Reshaping a minibinder against the RutC family protein STK_08110

The surface that this binder covers on the RutC family protein STK_08110 spans two helices and their neighboring loops. It is rich in charged side chains, with a few valines and a tyrosine offering nonpolar footholds. The binder, a helical protein of 88 residues, lays its first two helices across this patch. All structures and binding effects here are computed rather than measured, and they may be mistaken.

Target sequence: METVFTEKAPKPVGPYSQAIKVGNTLYVSGQIPIDPRTNEIVKGDIKVQTRQVLDNIKEIVKAAGFSLSDVAMAFVFLKDMNMFNDFNSVYAEYFKDKPPARVTVEVSRLPKDALIEIAVICSKG

Starting binder sequence: SLLDRLIRLYKELENALDAFVLYLLNNSSEETREANDAFIDEAQDILREARYLVIDAQLDPEIDLEEAIRESRELRRKFERVKRRALQ

Modelled complex:
């Protein structure tokens, strides 16, 4: 079991790793739209925040030797389901022609009052 | 304002990226897929740089907005070069 860390994604601020690699499987902690340079939530609408989240995930999976095409499952947590179409338009640019399995739900509140959080599981296999 | 102009340049680049990705997805083959994914990744990195120009300008009143606008325009030219390479 191998801990994954990169300076190009937000540092953990609690008892969790950016990701954990077990064999050919990668478990990526839920990412919120934090700018890794400042450790602050990015100001912006759902599209801006989705891009930041997916860029954070991309850096984490890359550091582990994976790519977004290796994502098998995505868990999406939205503050407001009315934002789904805008979220989804950005998501589709990152998960193109063979997208992962996905769960999308609306939640009461996310850390730092983010509009979105995404966790992913990757598999090379 | 100059900040509004910087934000507008970002949105224009985002729109251009969205159109570029859509075009590549509609015109992909299995032979070009890996190369197109790399071009999309390059374009997304450019847009991320442009996003950071806006974020920094919104947080720090000491930012030189005219310089940020020049940088944003250079990022647009960089994106256009990626597009030309992809569409050859």
């Amino acid at each position: 079991m191998e801990t994954v860390f990169t300076e190009k994604a937000p540092k953990p601020v609690g008892p969790y790793s950016q990701a954990i690699k077990v064999g050919n499987t990668l478990y990526v902690s839920g990412q919120i739209p934090i700018d890794p340079r400042t450790n602050e939530i990015v100001k912006g609408d759902i599209k801006v925040q989705t891009r930041q989240v997916l860029d954070n995930i991309k850096e984490i999976v890359k550091a582990a030797g994976f790519s977004l095409s290796d994502v098998a499952m995505a868990f999406v947590f939205l503050k407001d389901m009315n934002m789904f179409n805008d979220f989804n338009s950005v998501y589709a640019e990152y998960f193109k022609d063979k997208p992962p399995a996905r769960v999308t739900v609306e939640v009461s509140r996310l850390p730092k009052d983010a509009l979105i959080e995404i966790a992913v599981i990757c598999s090379k296999g | 304002s100059l900040l509004d102009r910087l934000i507008r340049l970002y949105k224009e680049l985002e729109n251009a990226l969205d159109a570029f990705v859509l075009y590549l997805l509609n015109n992909s083959s299995e032979e070009t897929r890996e190369a197109n994914d790399a071009f999309i990744d390059e374009a997304q990195d450019i847009l991320r740089e442009a996003r950071y120009l806006v974020i920094d300008a919104q947080l720090d009143p000491e930012i030189d907005l005219e310089e940020a606008i020049r940088e944003s325009r250079e990022l647009r030219r960089k994106f256009e070069r990626v597009k030309r390479r992809a569409l050859q």

Each design makes one substitution in the parent sequence, meaning the best binder so far.

What happens if R51D reverses a charge on the binder's second helix? It is predicted to weaken binding greatly. In the parent sequence, binder Arg51 lies against the target's Val48, Arg51 and Gln52, hydrogen bonds to Gln52 and forms a salt bridge with target Asp55. The aspartate version cannot be placed reliably, perhaps because a short acid offers neither the reach nor the charge to pair with Asp55.

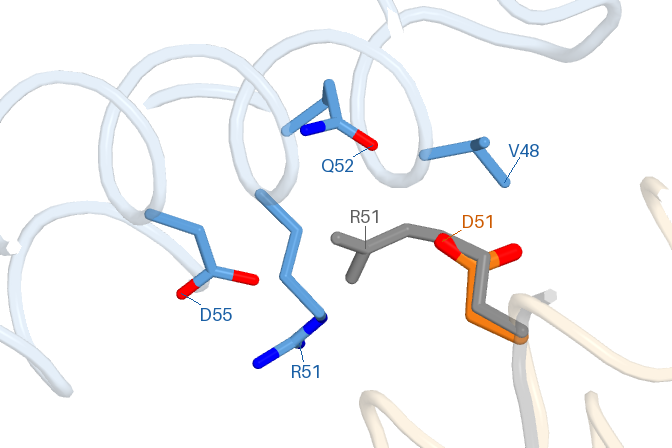
R51D, with the old side chain in gray, the new one in orange and target Val48, Arg51, Gln52 and Asp55 in blue. Only one of the repeated predictions is pictured each time, with dashes for its possible hydrogen bonds; a bond that most other predictions lack is treated as absent in the text.

How does a neutral amide fare there, in R51Q? This too is predicted to weaken binding sharply. Glutamine keeps the hydrogen bond to target Gln52 but gives up the salt bridge and the close packing. Other contacts go as well, including the hydrogen bond from binder Tyr52, so retaining one polar link appears insufficient.

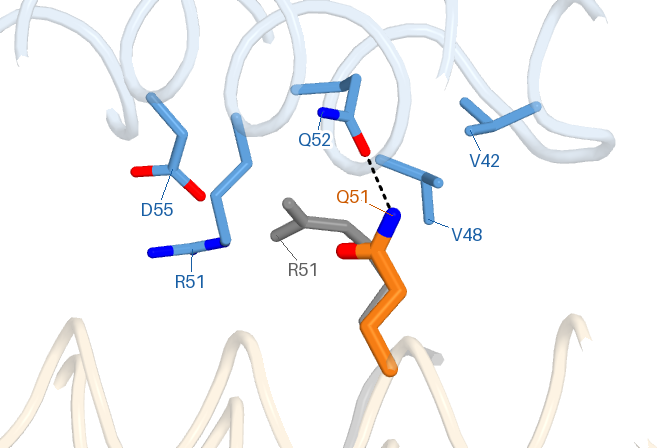
R51Q beside target Val42, Val48, Arg51, Gln52 and Asp55.

On the first helix, what comes of trading a ring for a flexible chain with Y10M? Predicted binding is much weaker. Binder Tyr10 only grazes target Arg51, yet with methionine the complex has no dependable arrangement. That faint contact does not explain so large a loss.

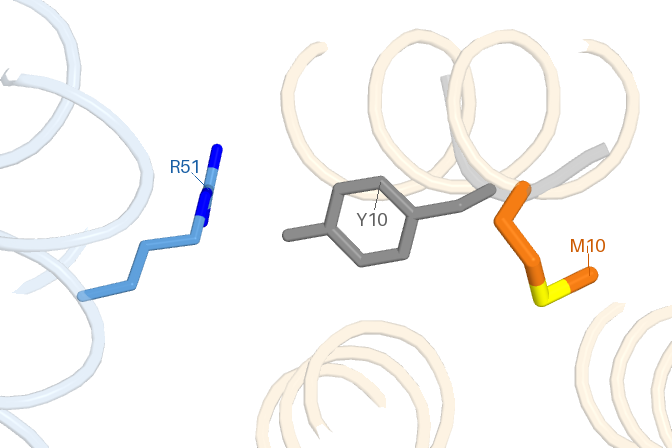
Y10M overlaid on the parent's pose, near target Arg51.

Can lysine stand in for arginine in R51K? The substitution is predicted to weaken binding severely, and the binder's placement becomes uncertain. Positive charge alone therefore seems inadequate. Arginine's flat guanidinium group may be what lets it engage target Gln52 and Asp55 together.

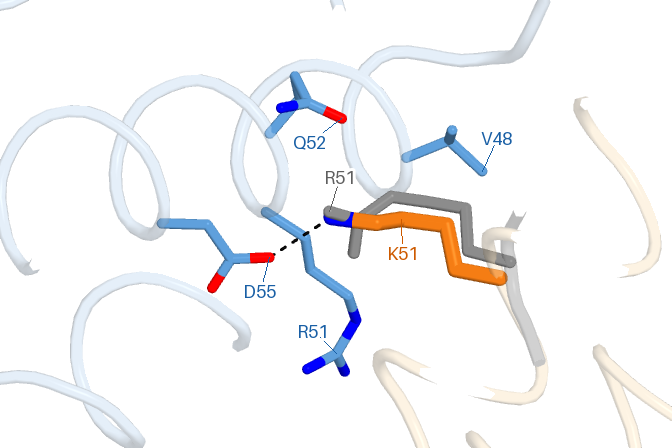
R51K with target Val48, Arg51, Gln52 and Asp55.

What about a small polar side chain, as in R51S? Again binding is predicted to be far weaker. Serine makes no lasting contact with the target, presumably for lack of reach, and binder Tyr52 loses its hydrogen bond to target Gln52. A new contact between binder Leu59 and target Thr38 does not compensate.

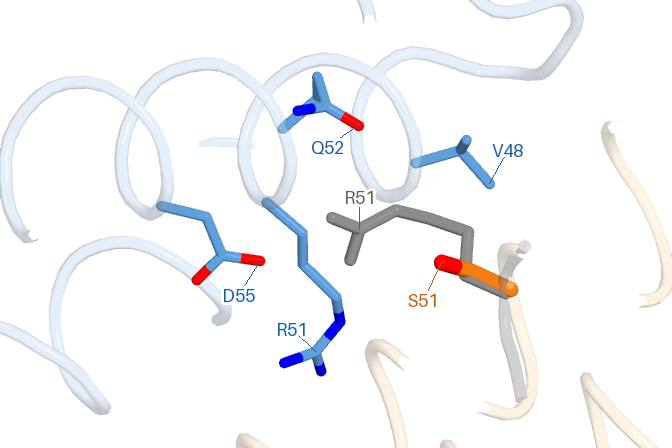
R51S with target Val48, Arg51, Gln52 and Asp55.

Does the length of an acid matter in D56E, further along the second helix? The change is predicted to weaken binding. Glutamate preserves the salt bridge to target Arg37 and avoids aspartate's close approach to the like-charged target Asp35, while binder Leu59 meets target Thr38. These changes look harmless, so the cost may lie elsewhere, where binder Asp45 loses its salt bridge to target Lys58.

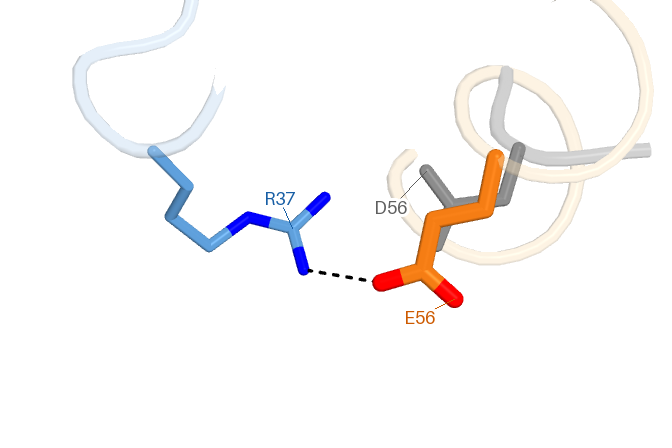
D56E next to target Arg37.

What does L75A do on the third helix? It leaves predicted binding about the same. Neither leucine nor alanine keeps up any contact with the target, which fits the outcome, and the starting binder remains the parent sequence.

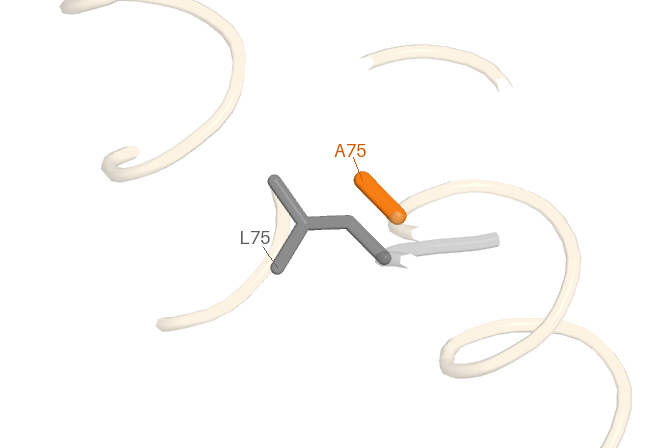
L75A, with no target residue near enough to show.

Suppose Q44I puts a hydrocarbon in place of an amide on the second helix: what follows? It is predicted to strengthen binding, and this design becomes the parent sequence. Binder Gln44 hydrogen bonds to target Lys58 and the backbone of target Glu93 while resting on target Tyr94. Isoleucine gives up those bonds and nestles against both Glu93 and Tyr94, and binder Asp41 moves its salt bridge from target Lys58 to Lys96. Nonpolar packing plausibly pays better here than hydrogen bonds that must compete with water.

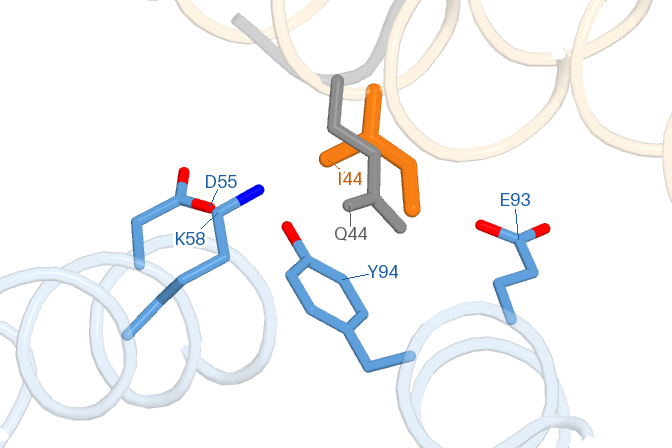
Q44I among target Asp55, Lys58, Glu93 and Tyr94.

How does L17H, a polar ring on the first helix, compare? Binding is predicted to stay much as it is, so leucine is kept. Binder Leu17 just brushes target Arg51 and Glu93, whereas histidine leans on Glu93 and hydrogen bonds to it. That gain may be offset by lost salt bridges, from binder Glu14 to target Arg51 and from binder Asp45 to target Lys58.

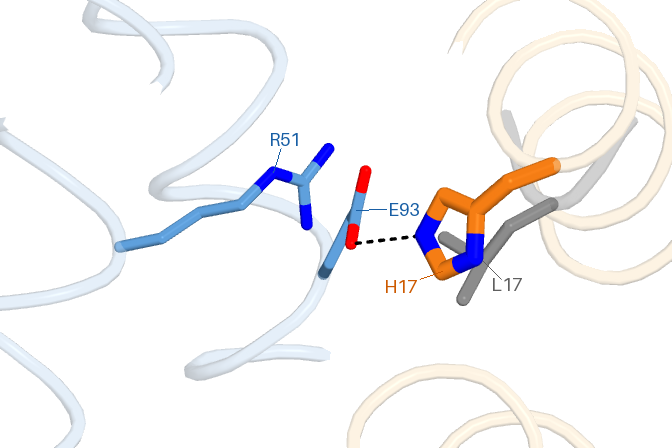
L17H near target Arg51 and Glu93.

What if I55Y brings an aromatic ring to the second helix? There is little predicted change, and the parent sequence stands. Binder Ile55 touches target Val42, and tyrosine adds contact with target Val48 and a hydrogen bond to target Gln52. However, binder Arg51 lets go of Gln52 and binder Tyr52 comes away from target Asp35, so the ring seems to gain at its neighbors' expense.

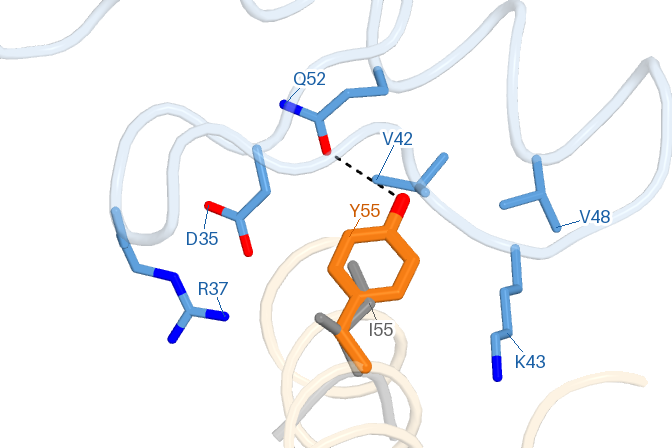
I55Y amid target Asp35, Arg37, Val42, Lys43, Val48 and Gln52.

Does adding a negative charge through Q58E make a difference? Predicted binding is essentially unchanged, and the substitution is not kept. An acid could in principle pair with target Lys43, but glutamine and glutamate alike only skim it from this second-helix position.

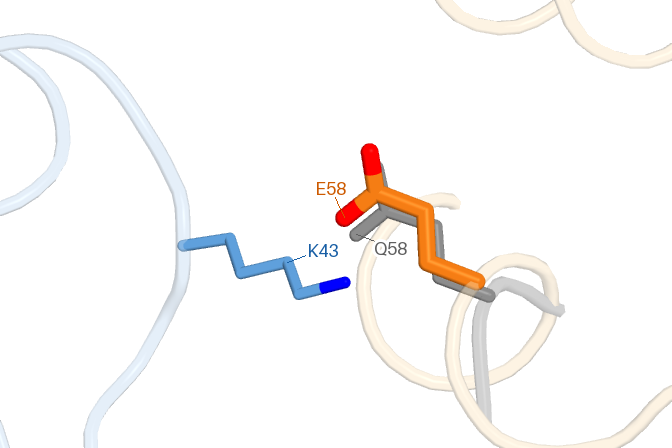
Q58E beside target Lys43.

What is the effect of Y52R, which swaps a ring for a positive charge? It is predicted to weaken binding greatly. From the second helix, binder Tyr52 rests against target Asp35 and Arg37 and hydrogen bonds to target Gln52. Arginine holds on to none of them, and the binder shifts on the target. Loss of the ring's broad face, perhaps with repulsion from Arg37, is a likely cause.

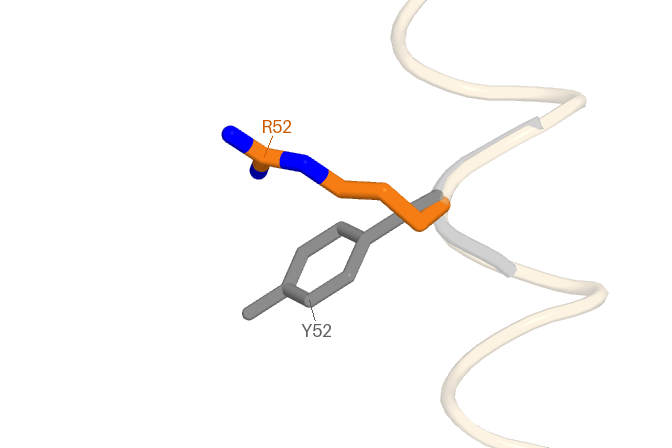
Y52R, with the old binder overlaid on the new pose and no target residue near enough to show.

And if D18A removes an acid from the first helix? The prediction is for much weaker binding. Binder Asp18 forms salt bridges with target Lys47 and Arg51, despite sitting near the negative target Glu93. Alanine retains only a glancing contact with Glu93, suggesting that the bridges are worth far more than relief from that repulsion.

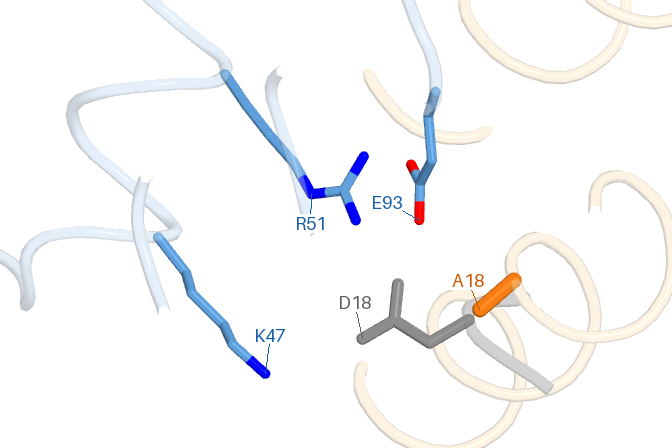
D18A with target Lys47, Arg51 and Glu93.

How does a small amide fare in I55N? This substitution is predicted to strengthen binding, and it joins Q44I in the parent sequence. Asparagine keeps isoleucine's contact with target Val42 and adds a hydrogen bond to target Asp35, while binder Leu59 settles against target Glu40. Unlike tyrosine, it finds a partner without taking any from its neighbors, which may explain the difference.

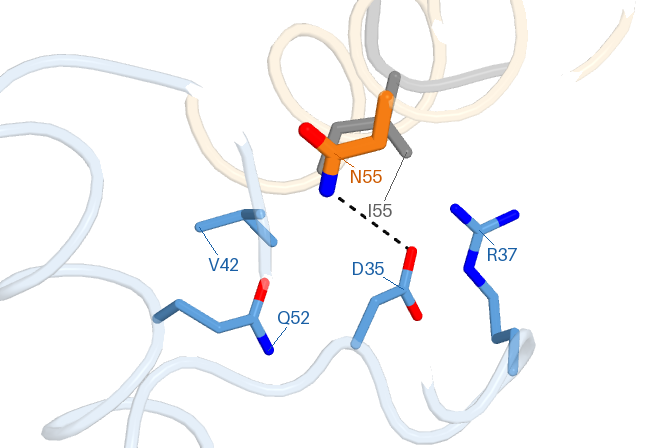
I55N among target Asp35, Arg37, Val42 and Gln52.

Could a large side chain with a hydroxyl serve, as in R51Y? Binding is predicted to weaken drastically. Tyrosine hydrogen bonds to target Gln52 and Asp55 and stays against Gln52, but lacks arginine's salt bridge and its packing with target Val48 and Arg51. Binder Asn55 also loses target Val42. The position appears to need charge and shape together.

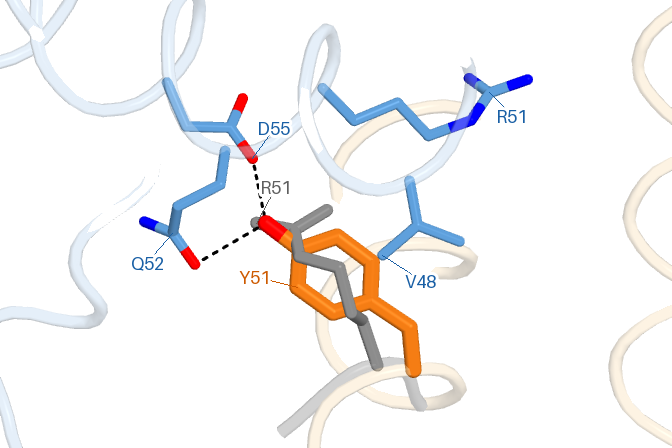
R51Y with target Val48, Arg51, Gln52 and Asp55.

What of exchanging one base for another with R33K, early in the second helix? Predicted binding holds about level, and arginine stays. In the current parent sequence, binder Arg33 scarcely reaches target Asp97. Lysine sits more closely against it, but this peripheral contact seems to count for little.

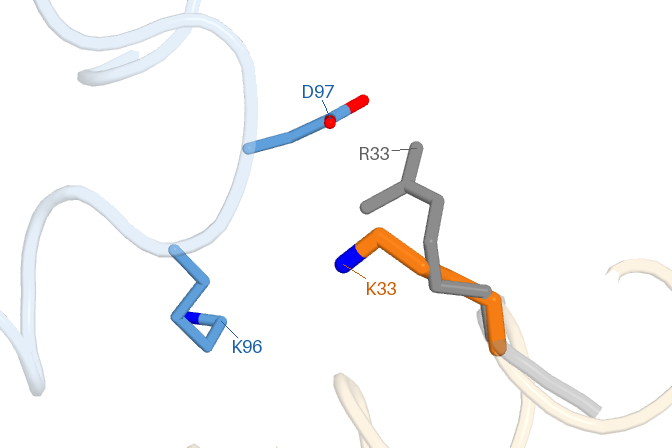
R33K near target Lys96 and Asp97.

What happens when D37G removes a side chain one turn further on? No real change in binding is predicted, so the parent sequence is retained. Binder Asp37 lies against target Lys96, and glycine hardly meets it. That contact is apparently dispensable, perhaps because binder Leu25, Ile40 and Asp41 also engage this lysine.

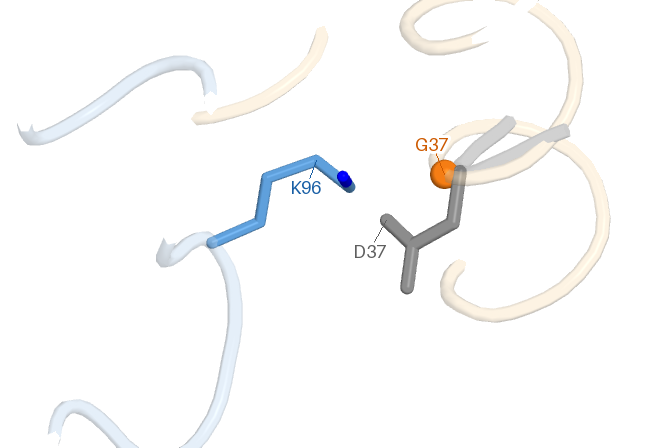
D37G beside target Lys96.

The best design overall is Q44I+I55N, which is predicted to bind far more strongly than the starting binder and has a confidently modelled interface.

Final binder sequence: SLLDRLIRLYKELENALDAFVLYLLNNSSEETREANDAFIDEAIDILREARYLVNDAQLDPEIDLEEAIRESRELRRKFERVKRRALQ

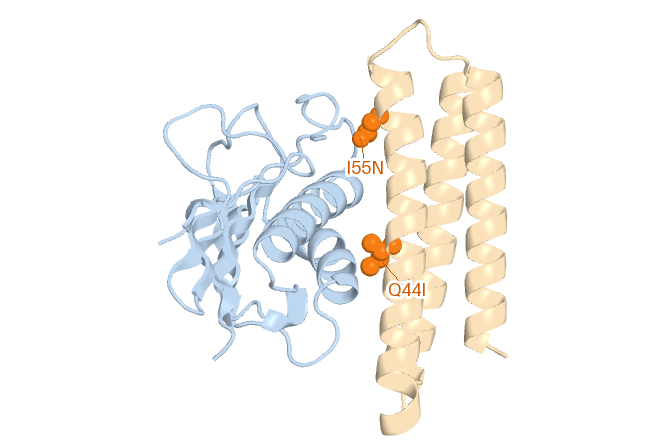
The final complex, with the target in pale blue, the binder in pale orange and the Q44I+I55N side chains as orange spheres.

So what does this target want from a binder? On the second helix, the predictions favor arginine at binder position 51, spanning target Val48, Arg51, Gln52 and Asp55, and tyrosine at 52, against target Asp35 and Arg37. They favor a nonpolar isoleucine at 44 beside target Tyr94, a compact hydrogen bond donor at 55 for target Asp35, and aspartate over glutamate at 56. On the first helix, they favor an acid at 18 for target Lys47 and Arg51, and tyrosine over methionine at 10, where the ring meets target Val48 in the final model.

Binder positions 17, 33, 37, 58 and 75 tolerate the substitutions tried, with no predicted gain. The predictions argue against replacing binder Arg51, even with lysine, putting arginine at 52 or stripping the charge from 18, and they give little reward to a new contact that displaces an existing one.